Designing a binder for the lysine-rich face of a copper chaperone

The target is a copper chaperone from flowering plants, one of a family of small proteins that carry copper ions to their partners. The site chosen on it poses a mixed chemical problem. One side is a helix studded with lysines, with a histidine, a threonine and two leucines among them. Beside it runs a strand where acidic residues and another lysine alternate with valines. A binder has to answer charges of both signs while still finding enough greasy surface to hold. Everything below, structures and binding effects alike, is inferred by computation; none of it has been observed in an experiment.

The target chain reads: MVQKTVLKVDVSCHKCKTKVLKAVLGLQGIDKVEVDGATGTLSVTGDADPYEIIVKVRKAGKFAEIMSVGPPPAPQKQVEESKAQGK

The binder is a 72-residue helical minibinder, and it starts as: SLSIEELFDRFLDLMNDFQDAVEAGTPTRAQARAIMRVLRRLMRNRRARNIANSILEQEDFREIMRRVRRAL

Folding the sequences together gives this model.
């Protein structure tokens, strides 16, 4: 089941982002990862289990909590979602 | 033989070290070349390429890559 998991986690500095990315990129089923230092969030898209994601982040020594789990954004390049616009 | 996970670990470590060197005023062409070599290997795998692109869309990683390209 493909889903987008959003964690609240300290990714305010580049080294913090690197540590979190390294923790989750070892999981199977990752399609996309996003880290946002301004909002303090890690977003993982794919069929990886949200529980496994947060366990990996916490084992890397980061406090983390799940903010949301839900279907990924509209799966086609329809309209606006800004992502398509960000080119 | 490095796995995709190990290549990402190395890529992220090299990017971090390069950014540290930029802040210290000591980036090297060798560091930039090492980054590009690992990135090229990641880009050969379709899934790894998609993940790498999602990372490099983030603003601070994009800026680091800009500086990497300038150091070449």

In the starting model, helix 1 of the binder lies along the target's lysine-bearing helix, helix 3 faces the strand, and helix 4 covers the region around the target's His14 and Lys17. Each round below changes a few binder residues in the incumbent, the best design so far.

The first round makes three changes: Asp13 to Gly, Phe61 to His and Ile64 to Val. In the incumbent, Asp13 forms a salt bridge with the target's Lys22, Phe61 packs against His14, Lys17 and Leu21, and Ile64 rests on His14. Binding-wise, the triple variant is predicted to be about unchanged, and the incumbent stays. Gly13 and His61 keep only faint contacts and Val64 none that lasts. One likely reason the loss is absorbed is that the binder's Asp9 now forms a salt bridge with Lys22, so that charge is still answered.

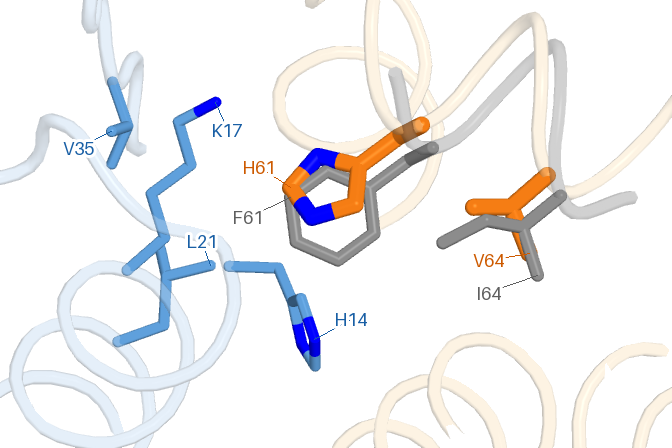
Close-up of Phe61 to His and Ile64 to Val near the target's His14, Lys17, Leu21 and Val35, with the old side chains gray, the new ones orange and the target's residues blue. Dashes in these pictures mark polar contacts in a single prediction; the text counts only contacts that most of the models share.

The next round changes Leu12 to His and Ser54 to Phe. Leu12 sits mid-helix 1 against the target's Leu21 and Lys22; Ser54, on helix 3, touches Lys32 and hydrogen-bonds to the backbone of Val33. Evaluated together, these changes give a binder predicted to bind far more weakly than the incumbent, which is kept. The model does not settle on a reliable placement, so no new contacts can be read from it. A plausible reason is that polar histidine suits Leu21 poorly, while bulky phenylalanine cannot replace serine's hydrogen bond.

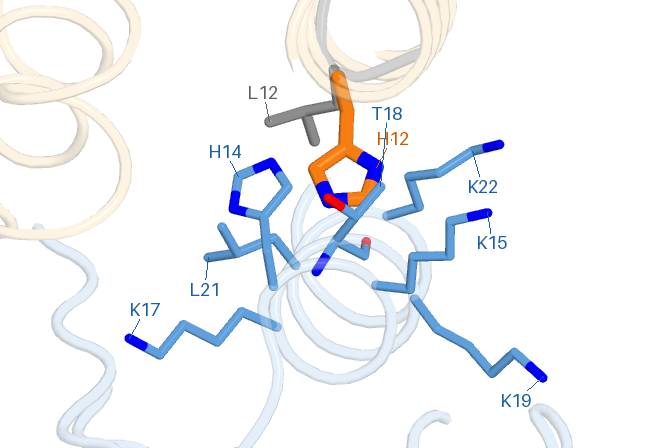
Close-up of Leu12 to His, with the variant laid onto the earlier design's pose, near the target's His14, Lys15, Lys17, Thr18, Lys19, Leu21 and Lys22.

Now come Asn16 to Asp, Gln19 to Asn and Asn50 to Arg. Asn16 only grazes the target's His14, Lys15 and Thr18, Gln19 has no lasting contact, and Asn50 brushes Asp31. The modeled complex suggests that this trio tightens binding to the target relative to the incumbent, so all three changes are carried forward. Asp16 forms a salt bridge with Lys15, and Asn19 packs against His14, while Arg50 still makes only slight contact with Asp31. An acid facing a lysine is the likeliest gain, though the three changes were not separated.

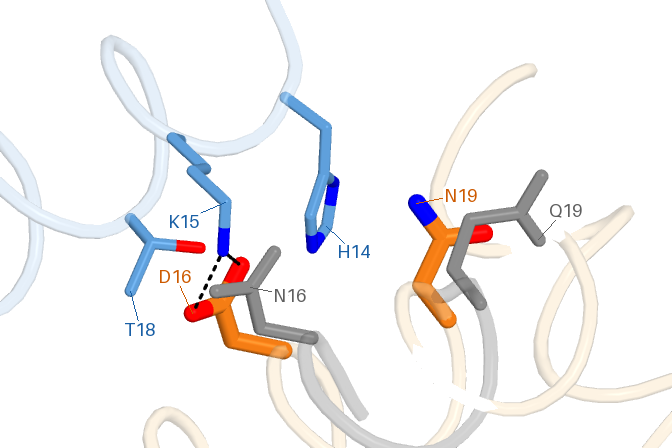
Close-up of Asn16 to Asp and Gln19 to Asn near the target's His14, Lys15 and Thr18.

From this new incumbent, the next round changes Phe8 to Leu, Gln58 to Tyr and Phe61 to Asn. Phe8 packs against the target's Leu25, Gln58 against Glu34, and Phe61 against His14, Lys17 and Leu21. The result is the target bound by a triple variant that is predicted to associate far less readily than the incumbent, which stays. Leu8 still meets Leu25 and Tyr58 shifts to Val35, but Asn61 keeps only a hydrogen bond to His14. Losing the broad aromatic surface at 61 may be part of the cost; the first round's His61 was at least still aromatic.

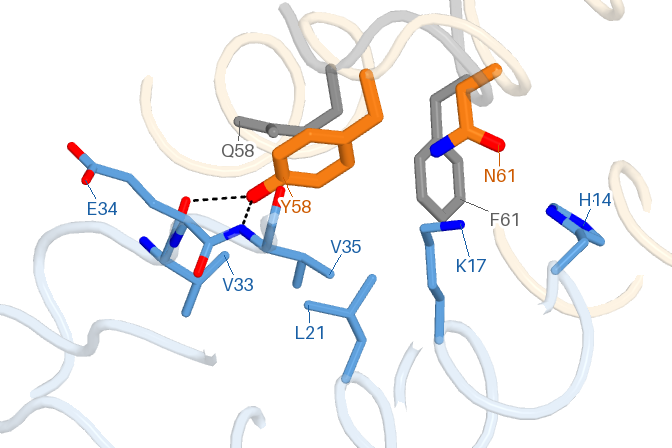
Close-up of Gln58 to Tyr and Phe61 to Asn near the target's His14, Lys17, Leu21, Val33, Glu34 and Val35.

Another round takes Asp16 to Met, Ile51 to Lys and Ile55 to Leu. Asp16 holds its salt bridge with the target's Lys15, Ile51 packs on Ile30 and Asp31, and Ile55 on Leu21 and Val33. If the binder undergoes these changes, its complex with the target is expected to form far less readily, so the incumbent remains. Met16 packs on His14 and Thr18, Lys51 adds contacts around Leu25, and Leu55 keeps Leu21 but loses Val33. Met16 cannot answer the charge on Lys15, which may matter more than the contacts gained.

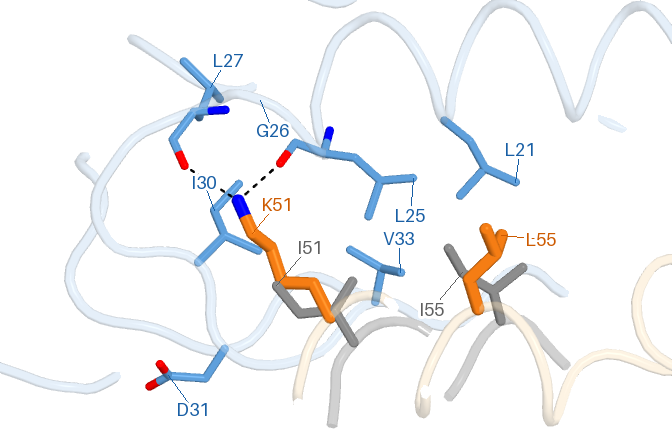
Close-up of Ile51 to Lys and Ile55 to Leu near the target's Leu21, Leu25, Gly26, Leu27, Ile30, Asp31 and Val33.

The following round changes Asp13 to Ser and Gln58 to Met. Asp13 again has its salt bridge with the target's Lys22, and Gln58 lies against Glu34. Binding-wise, the double variant is predicted to be about unchanged, and the incumbent is retained. Ser13 hydrogen-bonds to Lys22 and Met58 moves onto Val35. Small polar serine still satisfies the lysine, and greasy methionine suits the valine, which probably explains the even result.

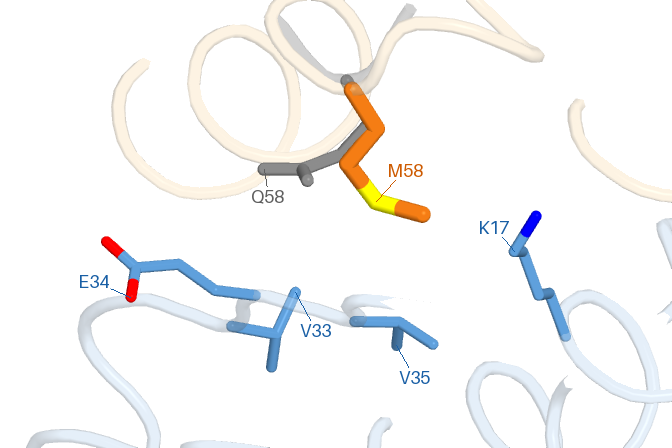
Close-up of Gln58 to Met near the target's Lys17, Val33, Glu34 and Val35.

Next, Glu5 becomes Lys and Ile64 becomes Lys. Glu5, near the start of helix 1, packs on the target's Gly26, and Ile64, on helix 4, packs on His14. Evaluated as a pair, these changes give a binder predicted to bind more strongly than the incumbent, and it takes over that role. Lys5 hydrogen-bonds to the backbone of Lys22 and packs on Leu25 and Gly26; Lys64 hydrogen-bonds to His14 while still packing on it. Asp16 trades its Lys15 salt bridge for a hydrogen bond to Thr18. The likely benefit is that a long lysine offers both a greasy stem and a polar tip, but the round does not say which lysine matters more.

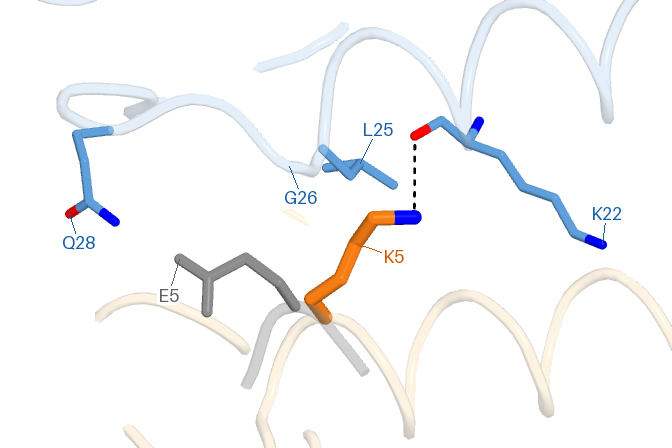
Close-up of Glu5 to Lys near the target's Lys22, Leu25, Gly26 and Gln28.

On helix 3 and the loop after it, a round then changes Ile51 to Thr, Ile55 to Met and Gln58 to Lys. Ile51 packs on the target's Ile30 and Asp31; Ile55 packs on Leu21 and Val33 and shares a backbone hydrogen bond with Val33; Gln58 touches Glu34 and Val35. The modeled complex suggests that the trio loosens binding to the target relative to the incumbent, which stays in place. Thr51 hydrogen-bonds to Asp31 and reaches Val33, Met55 loses its packing on Val33, and Lys58 keeps only Glu34. Less greasy surface against Ile30 and Val33 is a reasonable explanation.

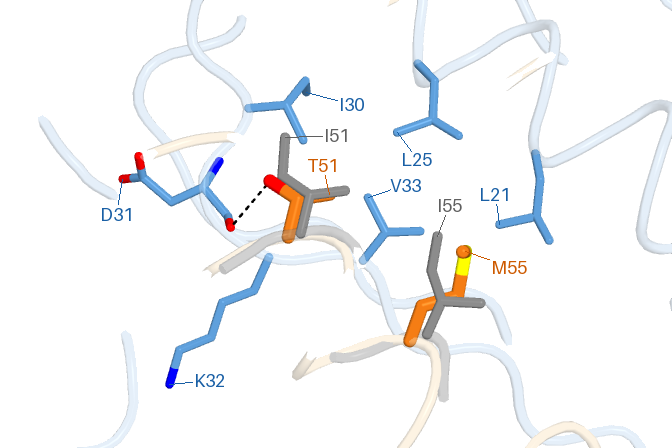
Close-up of Ile51 to Thr and Ile55 to Met near the target's Leu21, Leu25, Ile30, Asp31, Lys32 and Val33.

The next round returns Lys5 to Glu and adds Ala48 to Gly and Val68 to Ala. Lys5 has its contacts with the target's Lys22, Leu25 and Gly26, while Ala48 and Val68 have none that last. The product is the target bound by a variant predicted to associate far less readily than the incumbent, which is kept. Glu5 merely grazes Leu25 and Gly26, and neither Gly48 nor Ala68 meets the target. Losing lysine's hydrogen bond probably contributes, but glycine can also loosen a helix, so the cause stays open.

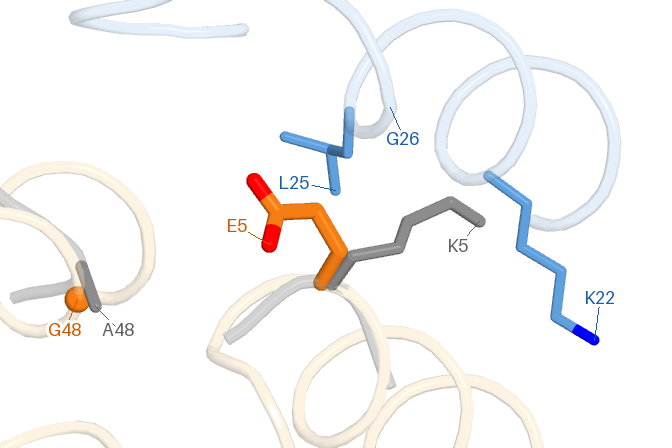
Close-up of Lys5 to Glu and Ala48 to Gly near the target's Lys22, Leu25 and Gly26.

Lys5 to Glu appears again, this time with Leu72 to Gln. Lys5 has the same contacts as before, and Leu72, at the chain's end, has no steady one. If the binder undergoes this pair of changes, its complex with the target is expected to form far less readily, and the incumbent holds. Glu5 packs on Gly26 alone. Asp16 regains its salt bridge with Lys15, but Arg50 loses the one it has with Asp31. Glutamate's shorter reach and opposite charge are a likely part of the cost.

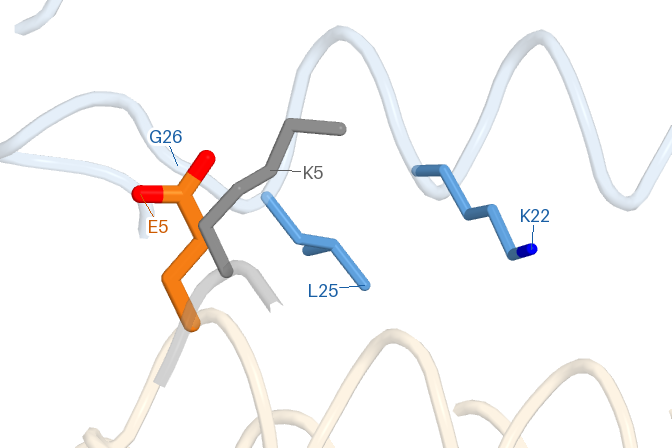
Close-up of Lys5 to Glu near the target's Lys22, Leu25 and Gly26.

A further round pairs Lys5 to Glu with Leu2 to Met. Leu2 does not touch the target steadily; Lys5 is as described. Binding-wise, the pair is predicted to be badly impaired, and the incumbent stays. Glu5 is again left with Gly26, Met2 finds nothing, and Ile55 loses both its packing on Val33 and their shared backbone hydrogen bond. The missing lysine contacts fit the result, though they do not explain the change at Ile55.

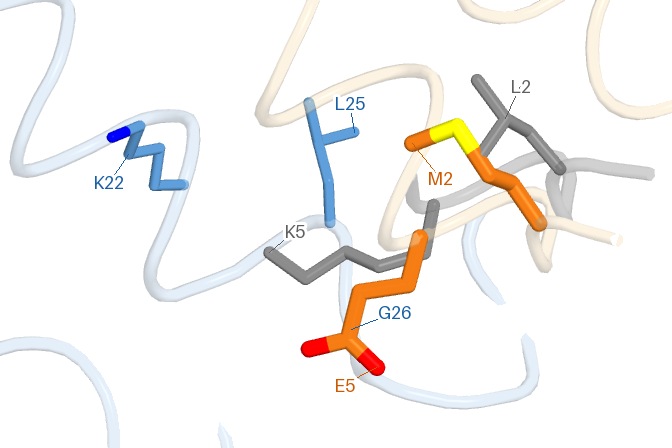
Close-up of Lys5 to Glu and Leu2 to Met near the target's Lys22, Leu25 and Gly26.

Lys5 to Glu is then joined by Val68 to Ala alone, Val68 being a helix 4 residue without lasting target contact. Evaluated together, they give a binder predicted to bind far more weakly than the incumbent, which is not replaced. Glu5 once more packs only on Gly26, Ala68 touches nothing, and the backbone hydrogen bond between Ile55 and Val33 disappears. The loss of lysine's polar contact is again the simplest partial reason.

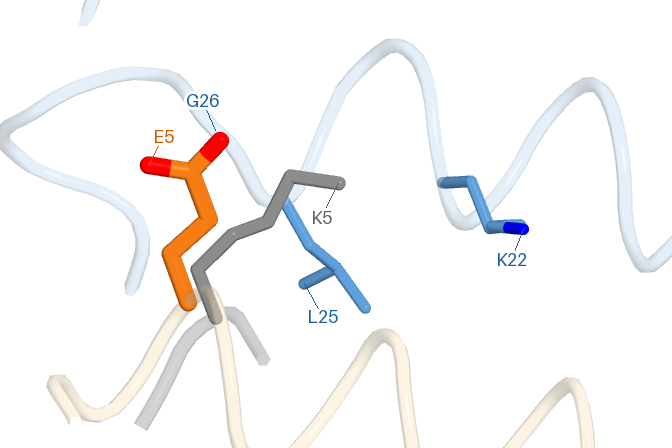
Close-up of Lys5 to Glu, made alongside Val68 to Ala, near the target's Lys22, Leu25 and Gly26.

With Lys5 left alone, the next round changes Ala48 to Gly and Leu72 to Gln, neither of which touches the target steadily beforehand. The modeled complex suggests that this pair greatly loosens binding to the target relative to the incumbent, which remains. Neither new residue makes a contact, yet Lys5 loses Leu25, Asp16 loses its hydrogen bond to Thr18, and Ser54 loses Lys32. Glycine's flexibility within helix 3 may disturb the binder's shape, but the contacts cannot prove it.

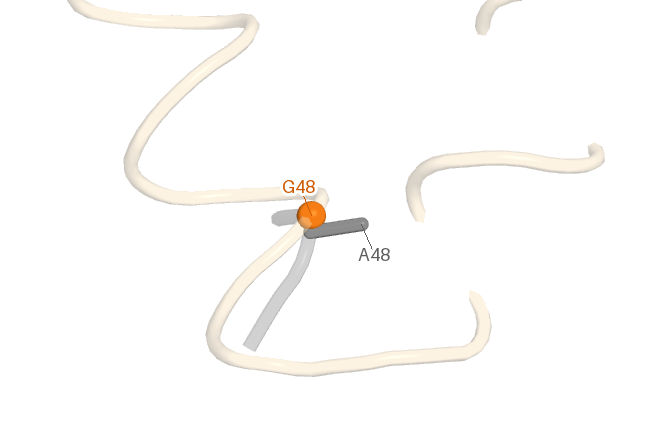
Close-up of Ala48 to Gly, with the old binder laid onto the new pose; no target residue is close enough to be drawn.

Two charges go in the next round: Asp9 to Asn and Arg50 to Asn. Asp9 packs on the target's Lys22, and Arg50 packs on Asp31 and Lys32 with a salt bridge to Asp31. This leaves the target bound by a variant predicted to associate less readily than the incumbent, which is kept. Asn9 still packs on Lys22, but Asn50 only skims Asp31, and Lys5 loses two of its contacts. Neutral asparagine cannot match arginine's charge against Asp31, a likely share of the loss.

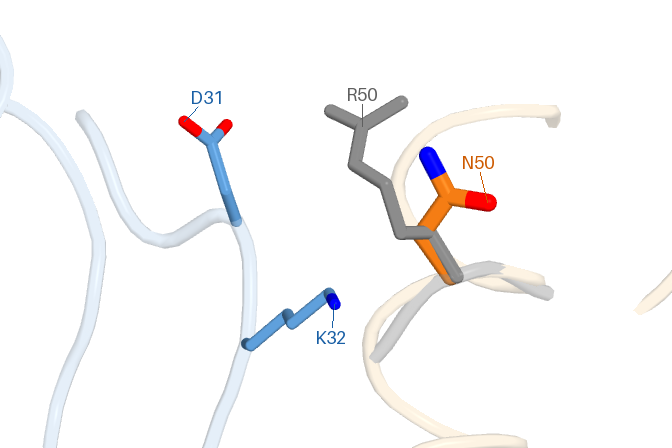
Close-up of Arg50 to Asn near the target's Asp31 and Lys32.

The greasy core is next, with Leu12 to Val and Ile55 to Leu. Leu12 packs on the target's Leu21; Ile55 packs on Leu21 and Val33 and has its backbone hydrogen bond with Val33. If the binder undergoes both changes, its complex with the target is expected to form far less readily, so the incumbent stands. Val12 touches Thr18, Leu21 and Lys22, while Leu55 keeps only Val33. Asp16 loses Thr18 altogether. Small differences in side-chain shape may matter here, but the contacts explain the size of the drop only in part.

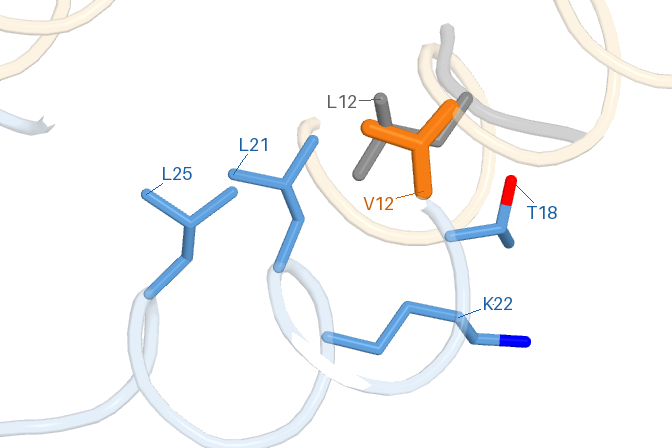
Close-up of Leu12 to Val near the target's Thr18, Leu21, Lys22 and Leu25.

One more round changes Phe8 to Tyr and Leu12 to Met. Phe8 packs on the target's Leu25 and Leu12 on Leu21. Binding-wise, the double variant is predicted to be badly impaired, and the incumbent is unchanged. Tyr8 still packs on Leu25, and Met12 reaches both Leu21 and Lys22, but Lys5 loses Leu25 and Ile55 loses Val33. Tyrosine's added polar group may sit poorly against a leucine, though the direct contacts alone do not account for the result.

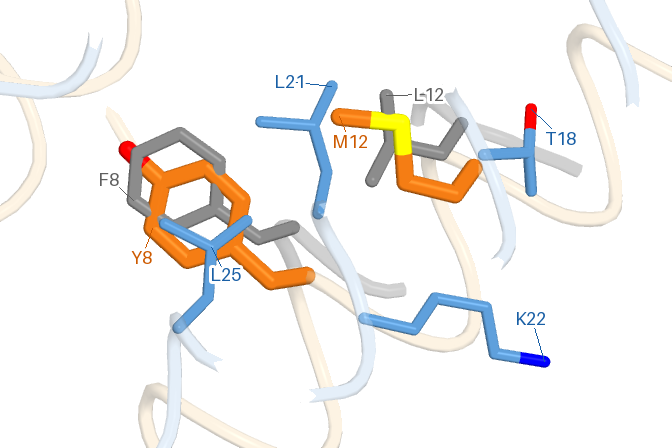
Close-up of Leu12 to Met and Phe8 to Tyr near the target's Thr18, Leu21, Lys22 and Leu25.

That closes the series, and the best design is the one from the round that brought in Lys5 and Lys64. It also carries Asp16, Asn19 and Arg50, and it is predicted to bind far more strongly than the start: SLSIKELFDRFLDLMDDFNDAVEAGTPTRAQARAIMRVLRRLMRNRRARRIANSILEQEDFREKMRRVRRAL

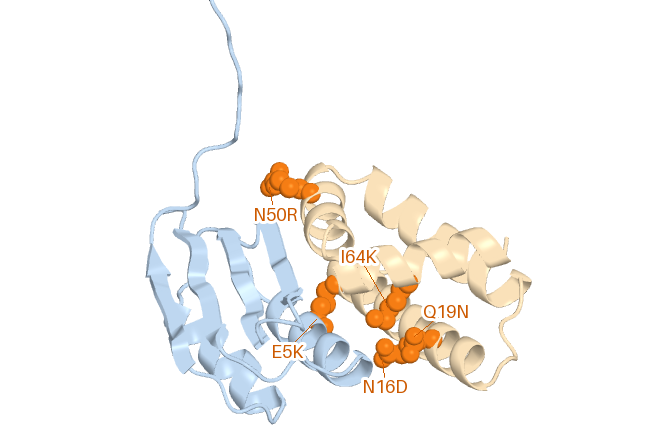
The whole final complex, with the target pale blue, the binder pale orange, and the side chains that differ from the start shown as orange spheres.

What does this target want from a binder? Along helix 1, the predictions favor a long, positive side chain at position 5, reaching the backbone of Lys22 and the surface of Leu25 and Gly26. Glutamate there fares far worse in four rounds, though always with a companion change. Position 8 favors phenylalanine against Leu25, and position 12 favors leucine against Leu21; every replacement tried at either belongs to a much weaker combination. An acid at 16 suits the Lys15 and Thr18 region, while Asp13 looks replaceable, since glycine and serine both appear in variants that hold level.

On helix 3, arginine at 50 suits Asp31, and isoleucines at 51 and 55 suit Ile30, Leu21 and Val33. Polar replacements at 51, and even greasy ones at 55, appear only in weaker variants. On helix 4, lysine at 64 can both pack on and hydrogen-bond to His14, and position 61 seems to prefer an aromatic ring. Asp20 and Asp60, which pair with Lys15 and Lys17, were never changed, so their value is untested.

The things to avoid are a polar side chain against the leucines, lost charge opposite a charged partner, and casual changes far from the interface. Glycine at 48 with glutamine at 72 is predicted to cost a great deal without either residue touching the target. Because most changes came in groups, these remain leanings of the predictions, best tested one residue at a time.